Designing a helical minibinder against a TfoX N-terminal domain

How does a small protein hold a surface that is both greasy and charged? On this TfoX N-terminal domain-containing protein from Arthrobacter, methionines and aromatic rings lie among arginines and lysines, spread over strands and loops. A partner has to cover the first group while accommodating the second. All structures and binding outcomes here were computed, and none was measured.

The target sequence: MQSDPAQETLAQRIRQNLSSHPDVREKNMFGGVAFMVDGHLAVSAGRDGDLLVCVDPAHYQDLLIAGGQPAVMGAGRPMGEGWMNVPMDIIADGEALDWWISVGRTSRGG

The starting binder, with 69 residues and two helices facing the site: SGKNLSPKEKVEEVKALEKEKEMHLKEINEEIEEKEREGKLTPAVMQMLLDQIAVVRLIGKREVDRVLN

Predicted starting complex, target first:
């Protein structure tokens, strides 16, 4: 139960942030709500209300310092330095969420 | 849900995830075909669509790994 309300709340906050961008598509992807910006996945609202963010690997270490965590697969295996997970308690702050969305939106040189 | 699944339930969840992957890949392939018919399949658009395929495969693999581990 907690995952559905937290995910829905996060997806709505992302939708609101991106509402002025001309090319945004939402997709349900493997239990997450993915936001495709200009054809590229920028962020996804996770089942538990955490945020998956596509990142430029060149900024990975700085993004760890900023509070991002390695995005992981089962058994803790990393998804790679192009991906970062941001816990719900960090993005509960709206300014933090907006910043992390911009990280995802610009990760492909945008 | 993934961590508490029986072996039978894990098999069914993986099958559902594979079906979802096939659906997403089919949609992207249809977009490639449409852009090709319209003469709009530039190298940049093609790379964008190939990146979408890679993303579907990666995130799908992550979810399968979560169910199995």

Each design was compared with the parent sequence, meaning the best one up to that point.

We began with I59L, in the binder's second helix, where isoleucine rested on the target's Phe30. The mutation was predicted to boost binding and was carried forward. Leucine kept that contact, while the binder's Val56 gained the target's Met29 and its Arg66 gained the target's Arg47. Moving the side-chain branch outward may have let the helix settle better.

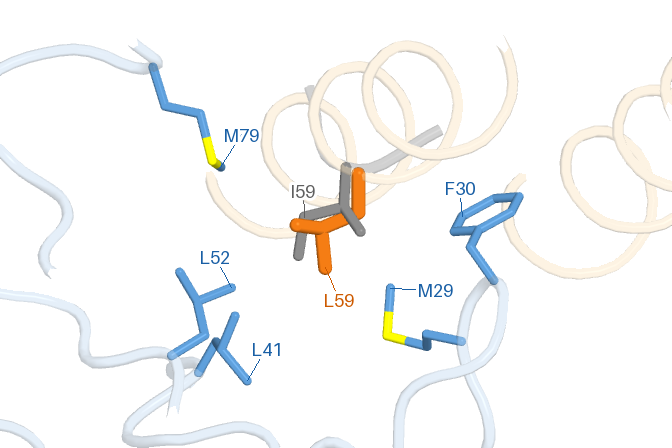
I59L near the target's Met29, Phe30 and Leu41, with the old side chain gray, the new one orange and target residues blue. Only one of the repeated predictions is pictured each time, with dashes for its possible hydrogen bonds; the text counts only contacts that most of the models share.

Next came E31M, L58A and N69L. The binder's Glu31 grazed the target's Arg25, Leu58 lay against its Met73, Met79 and Trp83, and Asn69 touched its Gly74. This variant performed far worse than the parent sequence in the prediction. Ala58 no longer reached the tryptophan, and Leu69 had no stable partner. Lost hydrophobic packing was a plausible cause, though not an isolated one.

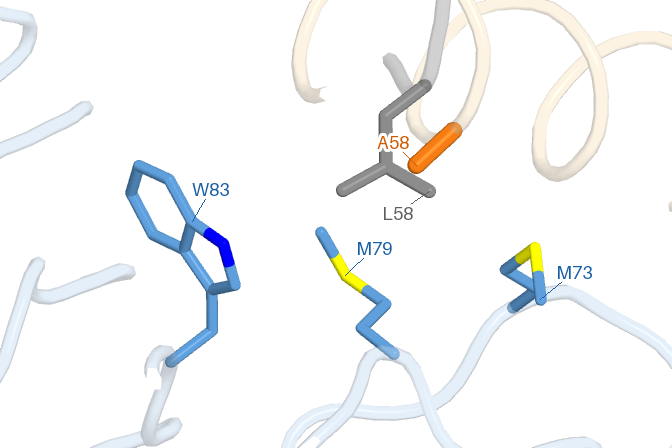
L58A with the target's Met73, Met79 and Trp83.

E27V, R62K and E63D altered charged residues. The binder's Glu27 and Glu63 paired with the target's Lys27 and Arg47, and Arg62 hydrogen-bonded to the backbone of its Val72. The design showed a large loss of predicted affinity. It could not be placed on the target with confidence, leaving no new contacts to interpret.

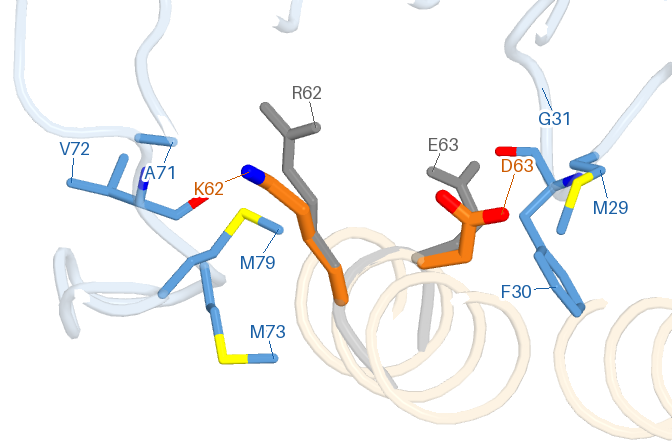
R62K and E63D laid onto the parent's pose, near the target's Phe30, Val72, Met73 and Met79.

L58I returned to the leucine covering the target's Met73, Met79 and Trp83. According to the model, it left binding essentially unaffected. Isoleucine reached the same residues, suggesting that either branching pattern could serve here. The parent sequence stayed.

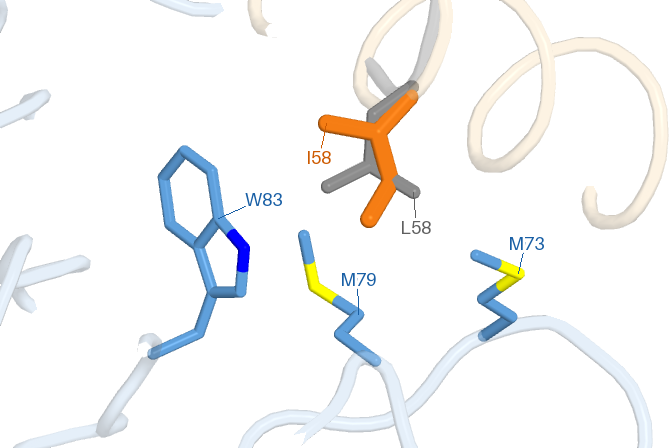
L58I with the target's Met73, Met79 and Trp83.

In the first helix, L17F replaced a leucine that only brushed the target's Phe30. It reduced predicted binding. The new ring did lie against Phe30, so the contacts did not explain the loss.

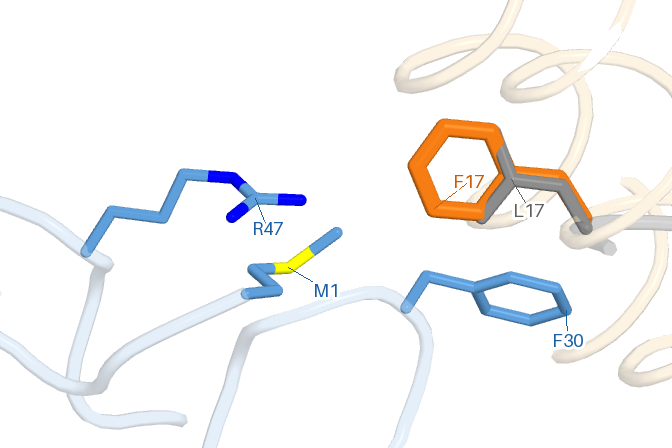
L17F with the target's Met1, Phe30 and Arg47.

E20T, E31N and E63M removed glutamates. The binder's Glu20 bonded to the backbone of the target's Phe30, Glu31 skimmed its Arg25, and Glu63 touched Phe30 while pairing with Arg47. The modelled variant performed far worse than the parent sequence. Thr20 and Met63 still met the ring, but the hydrogen bond and salt bridge were gone, and Asn31 had no lasting contact. Threonine was probably too short to reach the backbone, though its share of the loss was unknown.

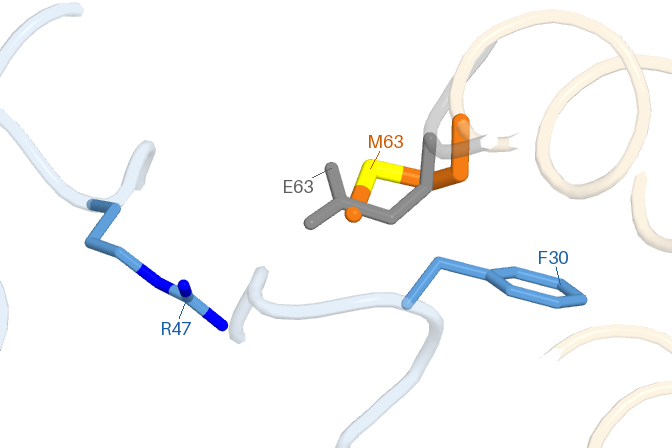
E63M with the target's Phe30 and Arg47.

E27D shortened the binder's glutamate that paired with the target's Lys27. Computed affinity was about unchanged, and the mutation was not kept. Aspartate made no consistent contact, which suggested that this salt bridge contributed little.

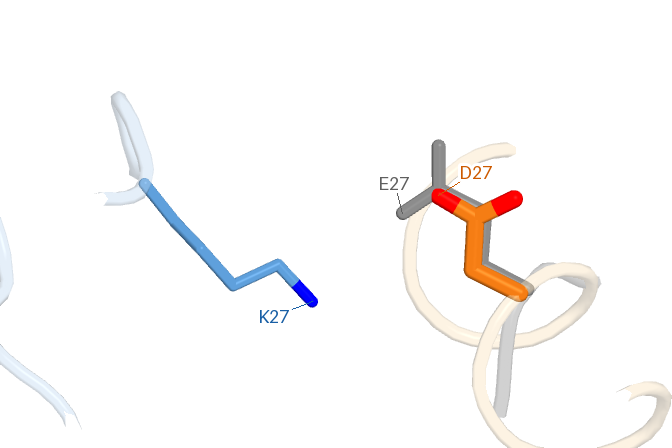
E27D with the target's Lys27.

L17V, E27F and E63R followed, changing the binder's leucine at the edge of the target's Phe30 and its partners for the target's Lys27 and Arg47. According to the model, binding decreased sharply. The binder shifted, its Glu20 and Gln52 lost their hydrogen bonds to the target's backbone, and Arg63 sat close to Arg47. Repulsion between these arginines may have contributed.

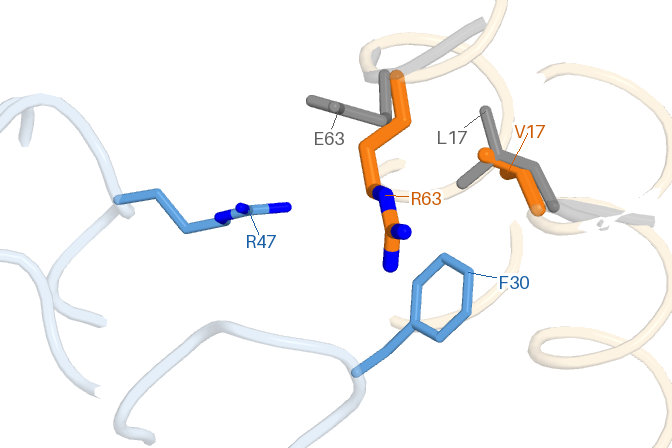
E63R and L17V near the target's Phe30 and Arg47, with the old binder laid onto the new pose.

Then came L17I, L58P and E63V. The binder's Leu17 and Glu63 bordered the target's Phe30, the latter also pairing with Arg47, while Leu58 covered the target's Met73, Met79 and Trp83. Together they greatly reduced predicted binding, and no reliable pose emerged. Proline lacks the backbone hydrogen that a helix needs, which made it a natural suspect.

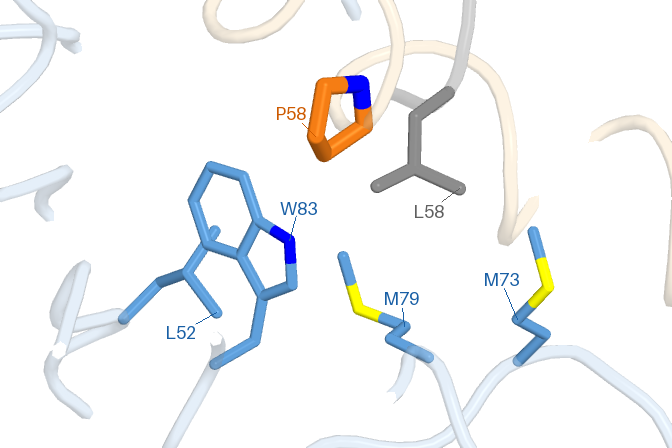
L58P laid onto the parent's pose, near the target's Met73, Met79 and Trp83.

S1L, M48H and R66T spanned the binder. Ser1 grazed the target's Met1, Met48 rested on its Gly39 and His40, and Arg66 lay against its Arg47. The variant was predicted to perform far worse than the parent sequence. His48 bonded to the backbone of the target's Asp38 but left His40, and Thr66 left Arg47. The hydrogen bond may have been a poor trade for that packing.

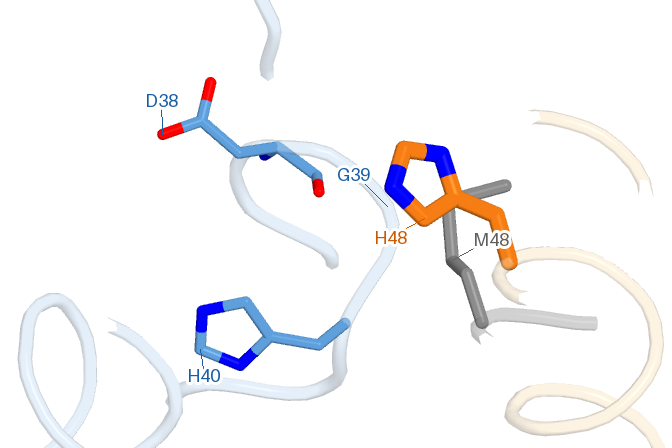
M48H with the target's Asp38, Gly39 and His40.

H24Q, G60M and K61I came next. The binder's His24 packed against the target's Phe30, Gly60 scarcely reached it, and Lys61 lay on the target's Met73. This design showed a loss of predicted affinity. Gln24 exchanged the ring for hydrogen bonds to the target's Lys27 and Asn28 backbone, Met60 met Phe30, and Ile61 largely withdrew from Met73. The new contacts apparently did not repay the old.

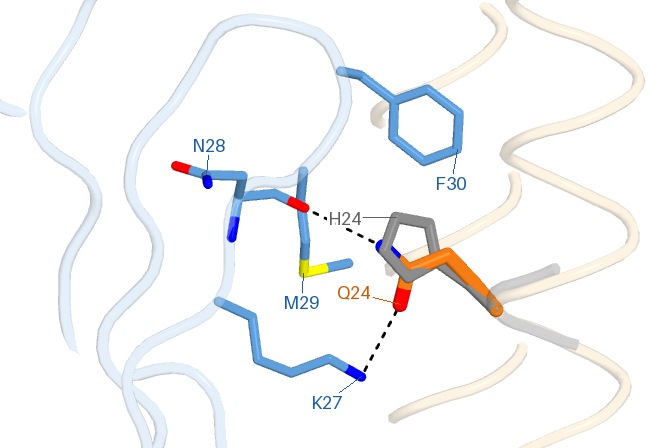
H24Q with the target's Lys27, Asn28 and Phe30.

E20V, L59Y and R62M changed the binder's backbone hydrogen-bond partners for the target's Phe30 and Val72, along with the leucine on Phe30. According to the model, binding decreased greatly. Tyr59 reached the target's Leu52 and bonded to its Ser44, but the pose moved and both backbone bonds vanished, as did the one from the binder's Gln52. The bulky ring may have displaced the helix, although the direct losses could also explain the result.

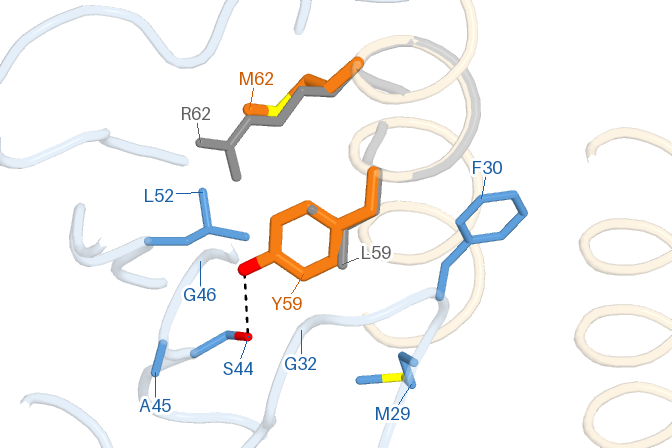
L59Y and R62M near the target's Phe30, Ser44 and Leu52, with the old binder laid onto the new pose.

V11A, E18K and P43K involved binder residues with no regular target contact. The combination boosted predicted binding and became the parent sequence. The replacements made no regular contact either, so the interface offered no explanation. Alanine and lysine suit helices, and an effect on the binder's own fold was one possibility.

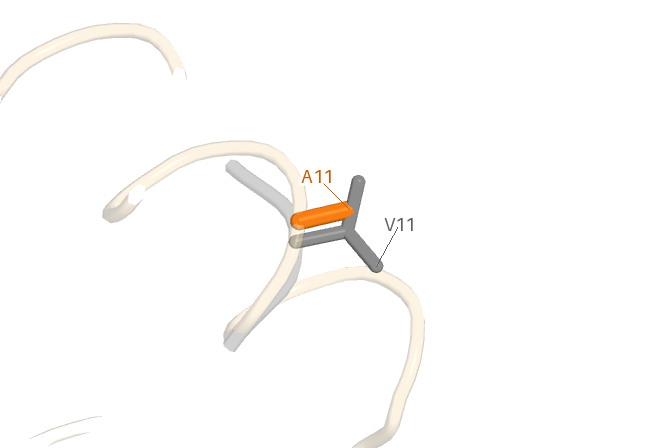
V11A, with no target residue close enough to be drawn.

E63M then appeared alone, replacing the glutamate that touched the target's Phe30 and paired with its Arg47. The modelled variant performed on par with the parent sequence and was not kept. Methionine held the ring without the salt bridge, while the binder's Asp65 gained a backbone bond to the target's Gly74. That pointed toward E20T or E31N in the earlier loss, although the parent had since changed.

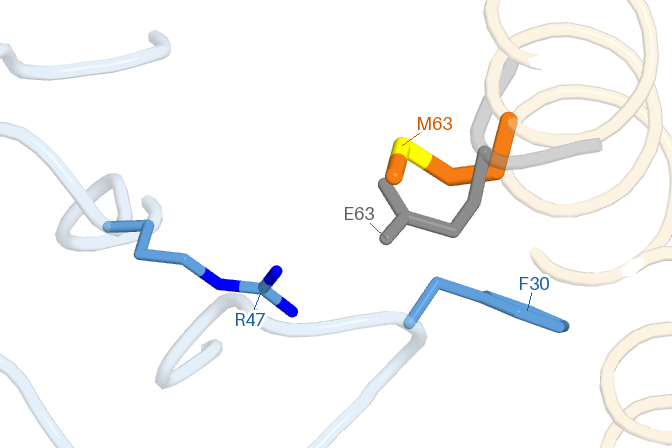
E63M with the target's Phe30 and Arg47.

E20M, Q52L and D65E followed. The binder's Glu20 and Gln52 bonded to the target's backbone at Phe30 and Gly39, while Asp65 brushed its Met73 and Gly74. Predicted affinity fell. Glu65 gained backbone bonds to the target's Gly74 and Ala75 and a salt bridge with its Arg77, but the nonpolar replacements at 20 and 52 lost their hydrogen bonds. Those original bonds probably mattered more.

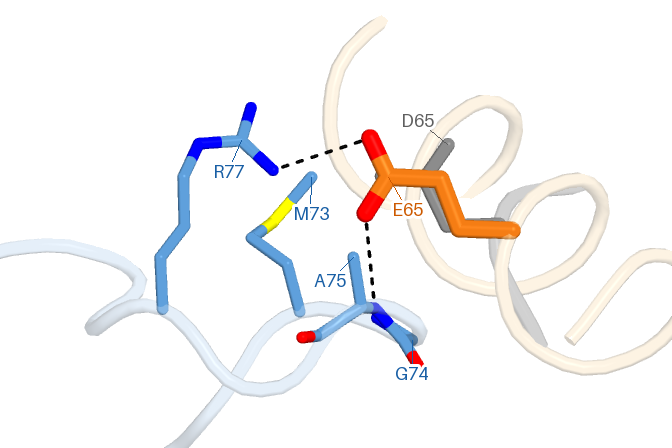
D65E with the target's Met73, Gly74, Ala75 and Arg77.

R62L replaced the arginine that lay across the target's Met73 and Met79 and bonded to its Val72 backbone. According to the model, this single mutation decreased binding greatly. Leucine still touched the methionines but could not form the hydrogen bond, and the binder's Lys61 lost Met73. Arginine's long stem and polar tip seemed to be needed together.

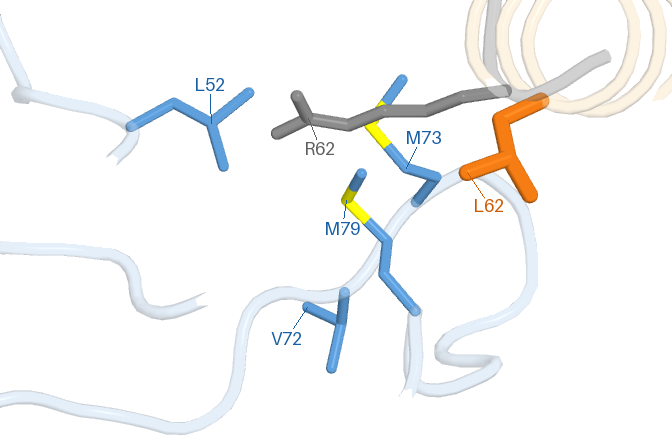
R62L with the target's Val72, Met73 and Met79.

E36R, L49F and V55D came together. The binder's Glu36 and Leu49 had no stable target contacts, while Val55 packed against the target's Leu41 and Trp83. The mutations boosted predicted binding, and all were carried forward. Asp55 gave up Leu41, kept Trp83 and formed a salt bridge with the target's Arg108; Arg36 and Phe49 stayed out of contact. The charge pair was the likeliest reason, though it was never tested alone.

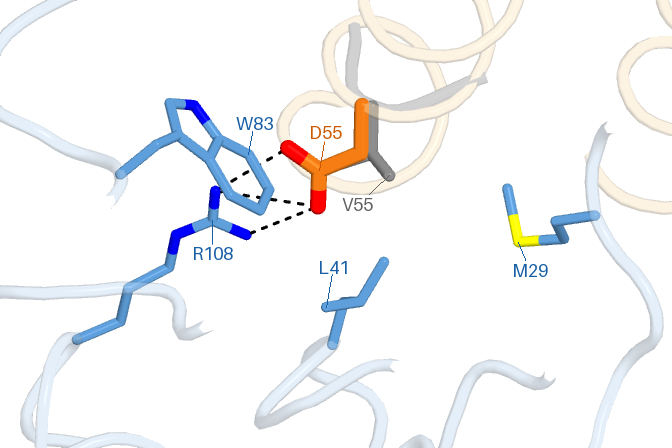
V55D with the target's Leu41, Trp83 and Arg108.

D65N neutralized a binder aspartate that skimmed the target's loop from Met73 to Ala75. The variant was predicted to perform on par with the parent sequence, which stayed. Asparagine bonded to the Met73 backbone, perhaps too near the solvent to add much.

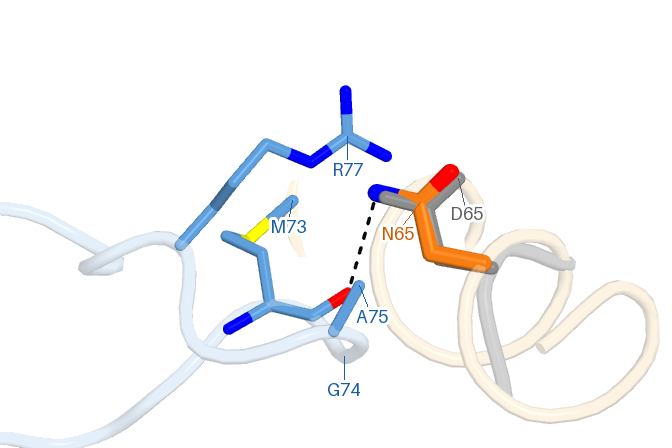
D65N with the target's Met73, Gly74 and Ala75.

K21Y, L58Y and L59F introduced aromatic rings. The binder's Lys21 and Leu59 touched the target's Phe30, and Leu58 covered its Met73, Met79 and Trp83. The design showed a loss of computed affinity. Tyr21 stayed on Phe30 and Phe59 spread across the target's hydrophobic patch, while Tyr58 bonded to the Met79 backbone but left Trp83. As with alanine at 58, losing the tryptophan may have been costly.

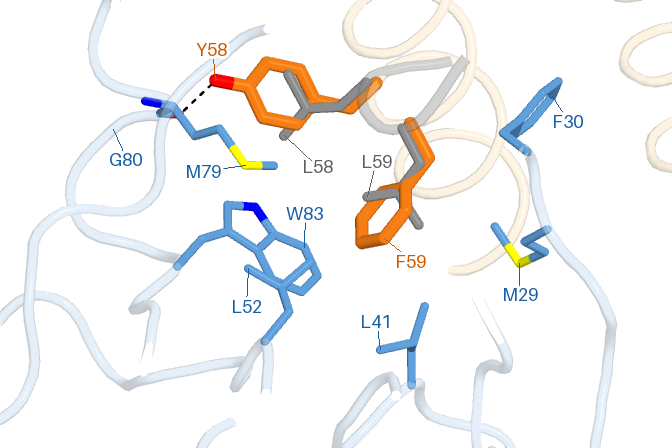
L59F and L58Y with the target's Phe30, Leu41, Met79 and Trp83.

The best design overall carried V11A, E18K, E36R, P43K, L49F, V55D and I59L. It was predicted to bind far better than the starting binder, with a confidently modelled interface.

Its sequence: SGKNLSPKEKAEEVKALKKEKEMHLKEINEEIEEKRREGKLTKAVMQMFLDQIADVRLLGKREVDRVLN

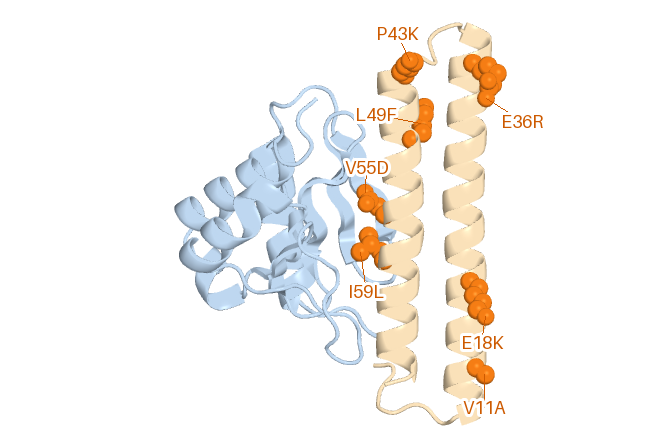
The final complex, with the target pale blue, the binder pale orange and side chains that differ from the start as orange spheres.

So what did this target want? The predictions favored medium-sized aliphatic residues at the center of the binder's face: leucine at 59 against the target's Phe30, and leucine or isoleucine at 58 against its Met73, Met79 and Trp83. Around them, they favored polar side chains that reached the target's backbone. The clearest was the binder's Arg62, with less direct support for Glu20 and Gln52. The binder's His24 and Met48 also seemed worth keeping for their packing, and the best design placed aspartate at 55 opposite the target's Arg108.

The predictions tolerated aspartate at binder position 27, methionine at 63 and asparagine at 65. They disfavored leucine at 62 and phenylalanine at 17. On the weaker evidence of combined mutations, they also argued against alanine or proline at 58, aromatic rings at 58 and 59, and a positive charge at 63 facing the target's Arg47.